# Editing a helical minibinder against a DUF59 protein

The target was a DUF59 domain-containing protein from Chloroflexota, and the sequence used may represent just one domain of it. Its binding site was a largely hydrophobic surface built mostly from loops.

Target sequence: MVTTKEEELMESLRVVIDPEIGLNVVELGLIRAIKVNEENDTANLTMILTTPFCPYGPQLIEQVRMVGNKVMSGGVTVEIGAELWDPSMMEEGAGGDWGLF

Starting binder, 90 residues: SARERRKALLYRIMRRLLPANLGVNGDEAIRRIKEASGLREAERVVEEVMEELYREGILRRAEAQGVSPAAAKAHMIRLFKSLVKLIFAQ

This is the structural model for those sequences.
Amino acid sequence: MVTTKEEELMESLRVVIDPEIGLNVVELGLIRAIKVNEENDTANLTMILTTPFCPYGPQLIEQVRMVGNKVMSGGVTVEIGAELWDPSMMEEGAGGDWGLF
Amino acid sequence: SARERRKALLYRIMRRLLPANLGVNGDEAIRRIKEASGLREAERVVEEVMEELYREGILRRAEAQGVSPAAAKAHMIRLFKSLVKLIFAQ
Repeated sequence: MVTTKEEELMESLRVVIDPEIGLNVVELGLIRAIKVNEENDTANLTMILTTPFCPYGPQLIEQVRMVGNKVMSGGVTVEIGAELWDPSMMEEGAGGDWGLF
Repeated sequence: SARERRKALLYRIMRRLLPANLGVNGDEAIRRIKEASGLREAERVVEEVMEELYREGILRRAEAQGVSPAAAKAHMIRLFKSLVKLIFAQ
């Protein structure tokens, strides 16, 4: 299978852990959209937080941006989406290894 | 089983979404929800638990984060009802 820049970016973000829940931002379903610009190797990421009043929001956003910048040579921008997080957004296999708890 | 692991995860998420400073009161809140006999009872227990926690003043400190206590309570009730729907679904 050919891996797209979008797929590569999504997989790379799995290293970013939501400190409130202890699961990564991808398995929680917090990355809602990725828009890649192939012309300048940039991306715009839309993410949400598990609660709208999460005190870890700024740090989590910065971690996502830093990881994204390693994948996209032109850098990434991260914006907060309007969706409210719902547990049904989690990947089916989320939390397969509970060692983080 | 995968289903039982999923339920355990969802209960742990519920506890992690409650303030850590609740201590045993947070654990007790989750236990009451787990003991519900079905979805409708679980939803009623969620409402009771959140109302009790907000009356004790512990969760009202969300005001320091710029969120009204009523809005925070309503959000937590909605979120926990979504979690119990996943847990108690057939």

At the outset, binder helix 1 lay across target Glu20, Ile21, Leu23, Met90 and Trp98. Helix 5 covered target Pro52, Phe53 and the stretch from Leu84 to Ser88, and a binder loop also reached Phe53.

All structures and binding effects described here were computed, and none was measured at the bench. Each step edited the parent sequence, meaning the best design up to that point, and was judged against it.

## Step 1: Leu83→Tyr

Replacing binder Leu83 with tyrosine was predicted to impair binding severely. The leucine, on helix 5, had rested against target Pro87, whereas the edited binder could not be placed reliably. A bulky phenol may not fit beside that proline, though this is only an inference.

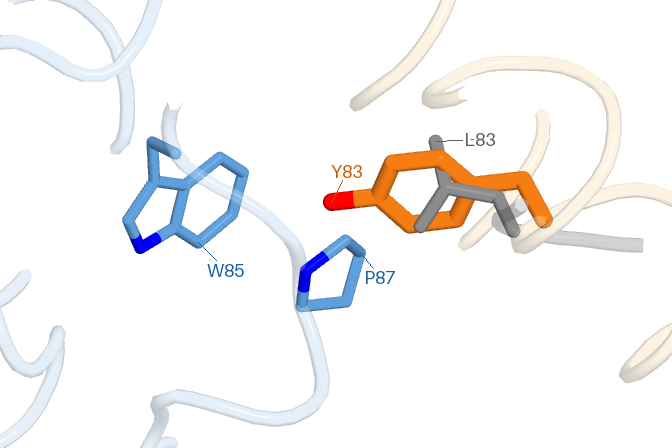
Leu83→Tyr, with the old side chain in gray, the new one in orange, and target Trp85 and Pro87 in blue. Dashes in these pictures mark polar contacts in a single prediction; the discussion ignores those that don't recur across predictions.

## Step 2: Met76→Gln

With Met76→Gln in helix 5, the design ranked lower. Methionine had only grazed target Phe53, and glutamine made no consistent contact. Even the edge of this aromatic patch may suit a nonpolar side chain better than an amide.

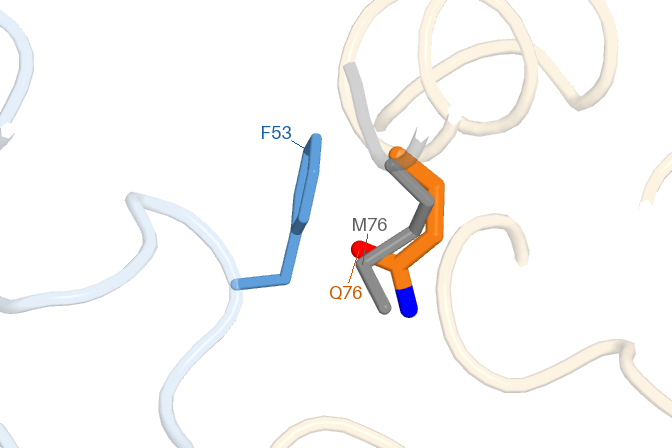
Met76→Gln beside target Phe53.

## Step 3: Leu17→Gln

Leu17→Gln, in helix 1, gave a poorer predicted binder. Leucine had sat against target Ile21, while glutamine merely brushed Thr50, Thr51, Phe53 and Trp85. The binder shifted, its Val67 leaving target Phe53 and its His75 moving from Pro52 to Leu84. The hydrophobic pairing with Ile21 probably helped hold the helix in register.

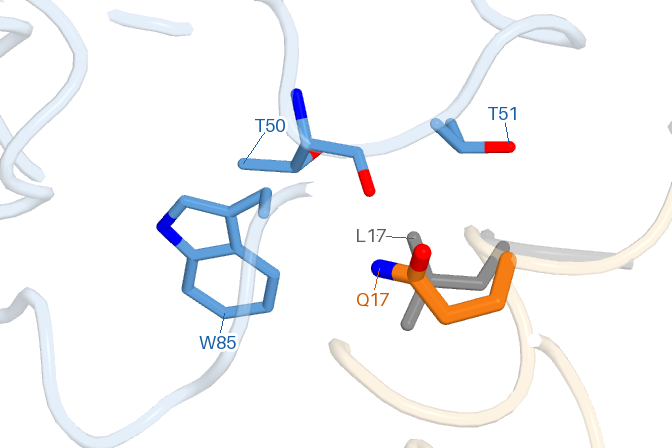
Leu17→Gln near target Thr50, Thr51 and Trp85, with the old binder superposed on the new pose.

## Step 4: Leu10→Thr

The helix 1 edit Leu10→Thr came out far behind in the prediction. Locally, it only traded a glancing contact with target Met90 for one with Trp98. Yet the whole binder moved, separating its Ile13, Leu17 and Val67 from target Met90, Ile21 and Phe53, respectively. Threonine is polar and a weaker helix former, so it may have disturbed the binder's own packing.

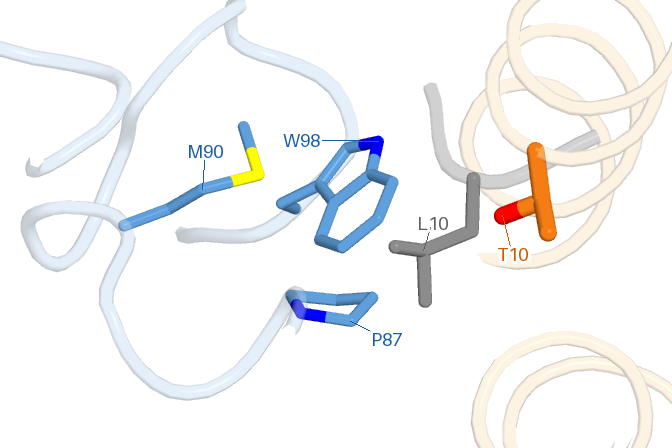
Leu10→Thr with target Pro87, Met90 and Trp98.

## Step 5: Val67→Ala

Trimming the binder's loop residue with Val67→Ala was predicted to weaken binding. Both side chains met target Phe53, but alanine presumably buried less of the ring.

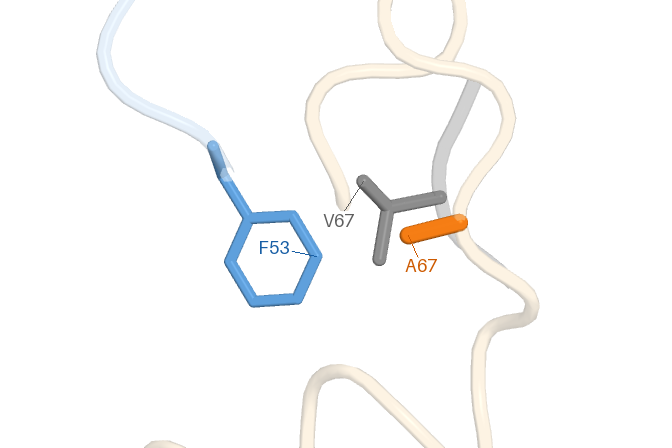
Val67→Ala next to target Phe53.

## Step 6: Leu9→Phe

Leu9→Phe left the ranking essentially unchanged and was not kept. The helix 1 leucine had contacted target Leu23 and Trp98, and phenylalanine also reached Met90, Ala94 and Phe101. This hydrophobic patch apparently had room for a ring, but the wider footprint brought no predicted advantage.

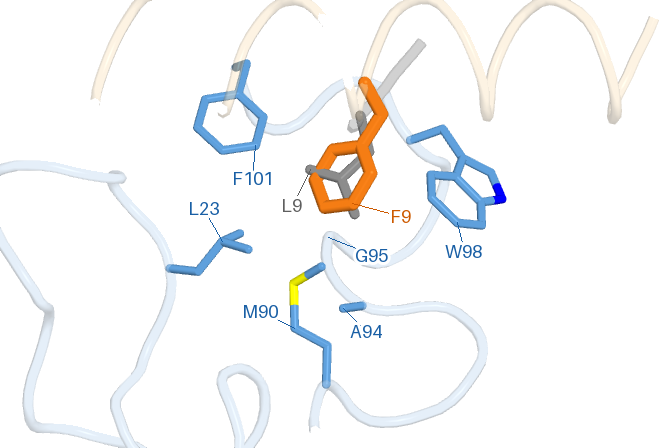
Leu9→Phe among target Leu23, Met90, Ala94, Gly95, Trp98 and Phe101.

## Step 7: Arg12→Glu

The charge reversal Arg12→Glu was predicted to improve binding and entered the parent sequence. Arginine had lain against target Trp98, and glutamate lay against Phe101, a swap that does not itself explain the gain. One possibility is that glutamate eased repulsion within the arginine-rich helix 1, where binder Arg16 sat a turn away.

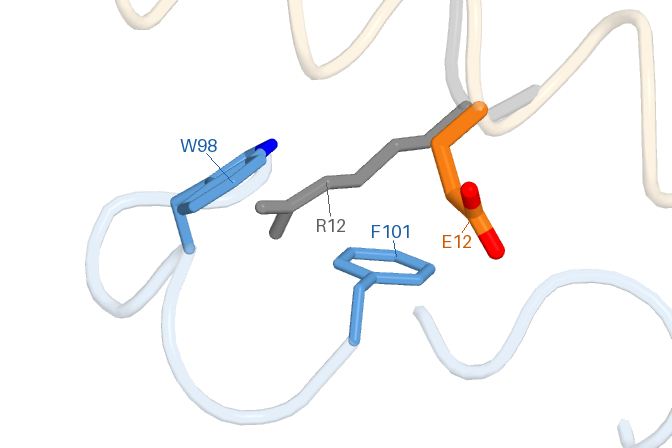
Arg12→Glu with target Trp98 and Phe101.

## Step 8: Arg5→Tyr and Arg16→Gln

Together, Arg5→Tyr and Arg16→Gln in helix 1 made a much poorer predicted binder, with no dependable placement on the target. Arg5 had only skimmed target Gly96, while Arg16 had hydrogen-bonded to the Ile21 backbone and leaned on Ile21 and Phe101. Losing Arg16 seems the likelier cause, but neither edit was tested alone.

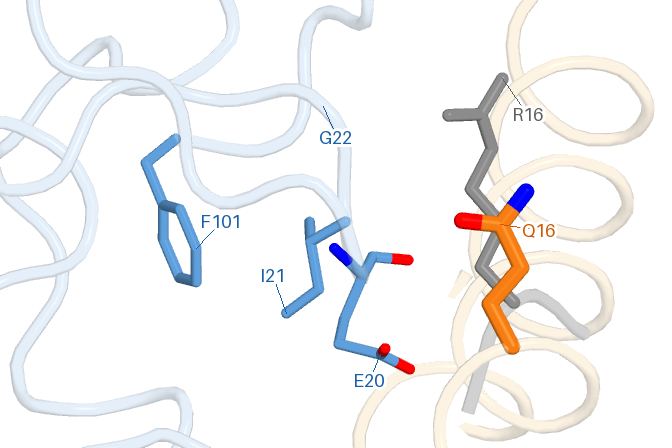
Arg16→Gln with target Glu20, Ile21, Gly22 and Phe101.

## Step 9: Ile13→Leu and Val67→Ile

The pair Ile13→Leu and Val67→Ile ranked far lower. In a shifted pose, binder residue 13 kept target Ile21 but lost Met90, and residue 67 slid from Phe53 to Pro52. Binder Gln65, Ala72 and His75 also left Phe53, which met binder Pro19 and Leu59 instead. Both edits preserved hydrophobicity, so shape probably mattered at one or both positions.

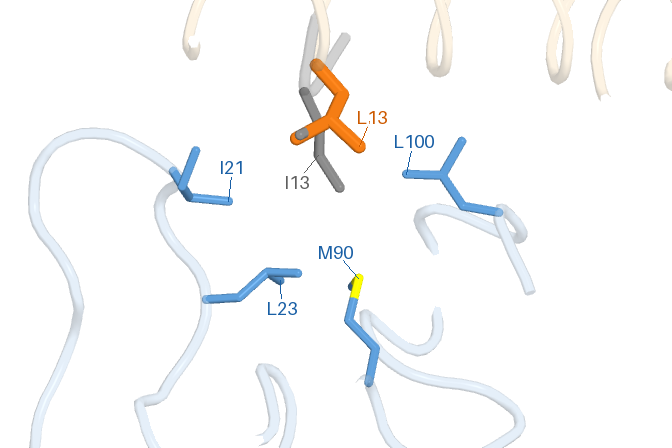
Ile13→Leu among target Ile21, Leu23, Met90 and Leu100.

## Step 10: Ile58→Pro

Ile58→Pro, in binder helix 4, came out behind in the prediction. Neither residue held a contact with the target, so the interface offered no explanation. Proline lacks the amide hydrogen needed for helical hydrogen bonding and may have distorted the scaffold.

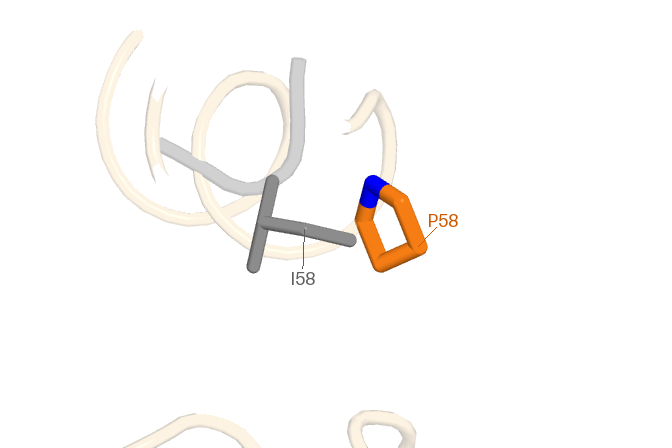
Ile58→Pro, with the old binder overlaid on the new pose and no target residue near enough to draw.

## Step 11: Leu83→Ala

Leu83→Ala produced a better predicted binder and was carried forward. Alanine retained only a light touch on target Pro87. Over on helix 1, binder Arg6 gained a hydrogen bond to the backbone of target Met90, and both Arg6 and Leu9 settled against that residue. Given the tyrosine result in step 1, less bulk here may have let the binder seat more closely.

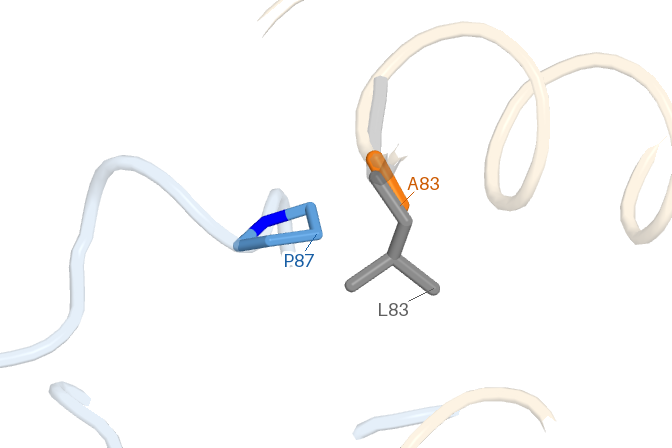
Leu83→Ala beside target Pro87.

## Step 12: Pro19→Glu and Ala20→Arg

With Pro19→Glu and Ala20→Arg, the design ranked higher, and both edits joined the parent sequence. Binder residue 19 had no regular target partner before or after. Arg20, unlike the alanine, reached target Glu20, and neighbouring binder Asn21 gained a hydrogen bond to Glu20 and contact with Phe53. Removing proline may have regularized helix 1, and arginine would complement the acidic glutamate, but the contributions could not be separated.

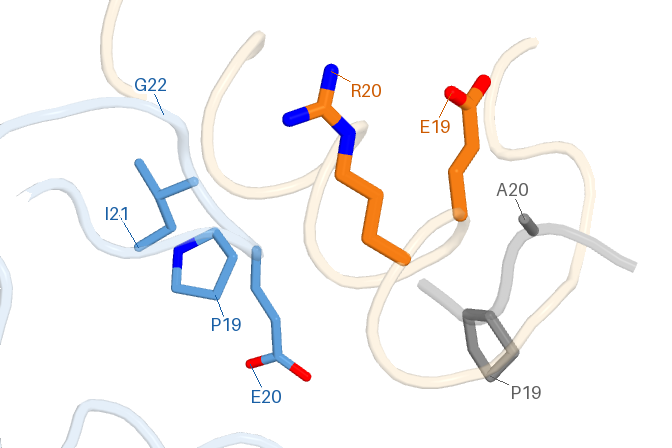
Pro19→Glu and Ala20→Arg near target Pro19, Glu20, Ile21 and Gly22, with the old binder superposed on the new pose.

## Step 13: Arg16→Pro and Asn21→Thr

Combining Arg16→Pro with Asn21→Thr was predicted to weaken binding greatly. Proline still touched target Ile21 but lost arginine's hydrogen bond to that backbone and its contact with Trp98. Threonine preserved the hydrogen bond to target Glu20 and the contact with Phe53. Elsewhere, binder Leu17 left Ile21 and His75 left Phe53. A proline within helix 1 is the more plausible culprit, although the paired edit leaves that open.

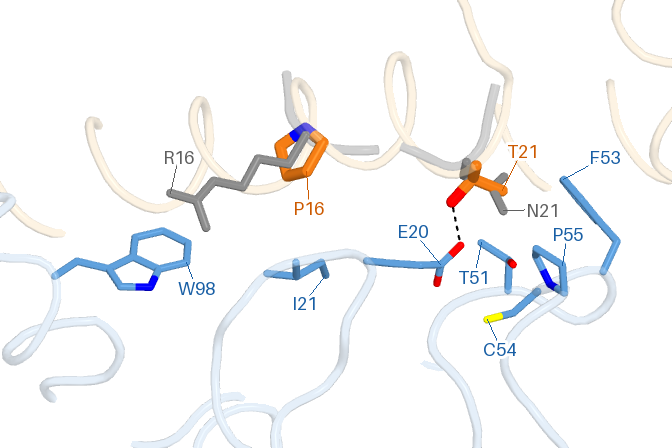
Arg16→Pro and Asn21→Thr with target residues including Glu20, Ile21, Phe53 and Trp98.

## Step 14: Arg5→Tyr and Val67→Leu

Arg5→Tyr with Val67→Leu came out about level in the prediction, and neither was retained. Tyrosine kept arginine's contact with target Phe101 and added hydrogen bonds to the backbones of Gly95, Gly99 and Leu100. Leucine held target Phe53 but lost Pro52, while binder Leu9 and His75 parted from Met90 and Phe53, respectively. Gains and losses may have cancelled, or both edits may have mattered little.

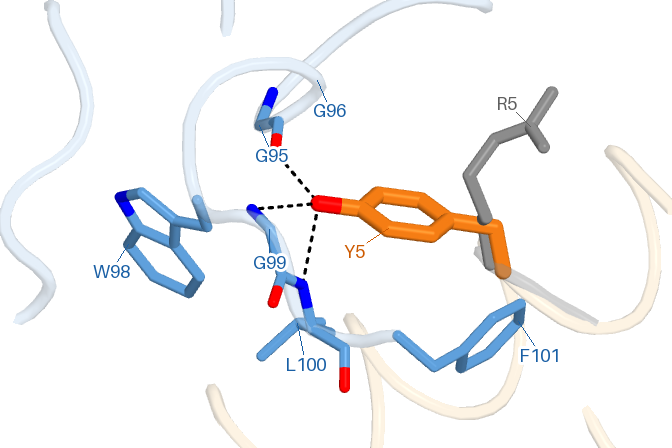
Arg5→Tyr alongside target Gly95, Gly96, Trp98, Gly99, Leu100 and Phe101.

## Step 15: Arg20→Lys

Predicted binding was much the same after Arg20→Lys, so the binder kept its arginine. Both side chains lay against target Glu20, suggesting that either long, positively charged residue could serve.

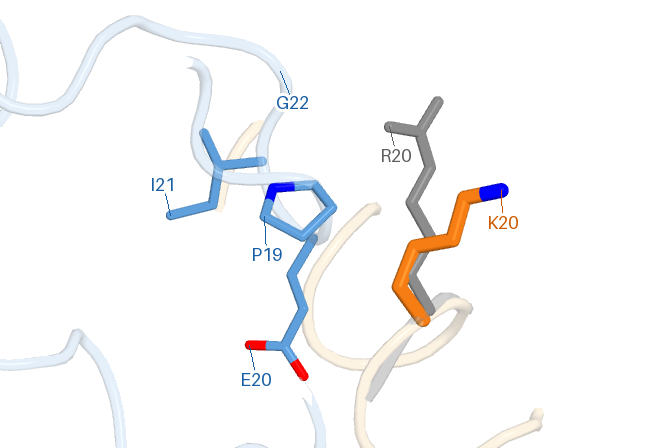
Arg20→Lys by target Pro19, Glu20, Ile21 and Gly22.

## Step 16: Leu17→Tyr

Leu17→Tyr was predicted to impair binding. Tyrosine maintained leucine's contact with target Ile21, extended to Thr50, Thr51 and Trp85, and hydrogen-bonded to Thr50, so the contacts alone did not explain the drop. As with glutamine in step 3, burying a polar group here may have cost more than it returned.

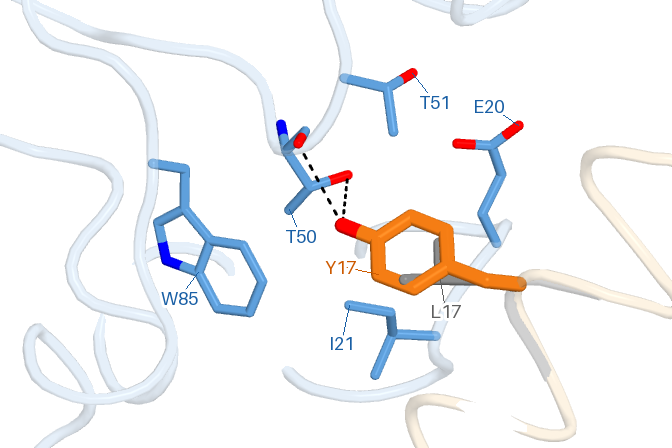
Leu17→Tyr among target Glu20, Ile21, Thr50, Thr51 and Trp85.

## The resulting design

The best design was the one from step 12, carrying Arg12→Glu, Pro19→Glu, Ala20→Arg and Leu83→Ala. It ranked far higher than the starting binder, and its interface was predicted with confidence.

Final sequence: SARERRKALLYEIMRRLLERNLGVNGDEAIRRIKEASGLREAERVVEEVMEELYREGILRRAEAQGVSPAAAKAHMIRLFKSAVKLIFAQ

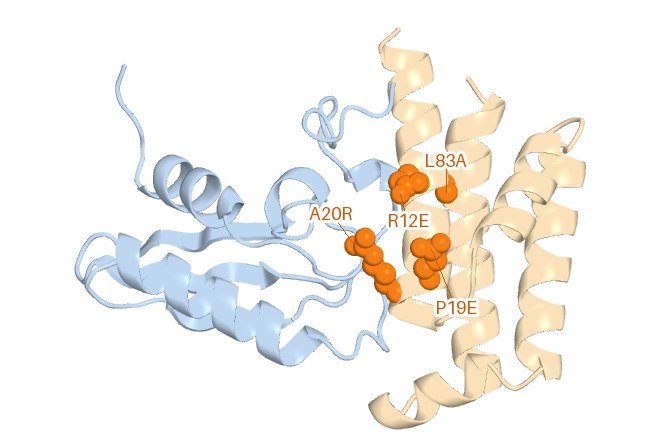
The final complex, with the target in pale blue, the binder in pale orange and side chains that differ from the start as orange spheres.

## What this target wants from a binder

The predictions favored a hydrophobic face on helix 1, with binder Leu9, Ile13 and Leu17 covering target Ile21, Met90 and Trp98, and Leu10 against Pro87. Position 9 accepted phenylalanine, while leucine was preferred over the alternatives tried at 10 and 17. Polar residues flanked this face: binder Arg6 and Arg16 hydrogen-bonded to the target backbone, and Asn21 and a long basic residue at 20 met target Glu20. Glutamate was favored over arginine at binder position 12.

Across the site, target Phe53 was enclosed by binder Ala62, Gln65, Val67, Ala72, His75 and Met76, with valine preferred to alanine at 67 and methionine to glutamine at 76. Binder Arg78 and Ser82 hydrogen-bonded to the target's Trp85 backbone and Asp86, respectively. Binder Leu79 and Leu86 covered Pro87, where a small residue at 83 ranked best.

The predictions argued against bulk at binder position 83, polar groups at 10, 17 or 76, and probably proline within helices. Extra contacts were no guarantee of a better predicted binder, and edits that displaced the binder from its pose all came out behind.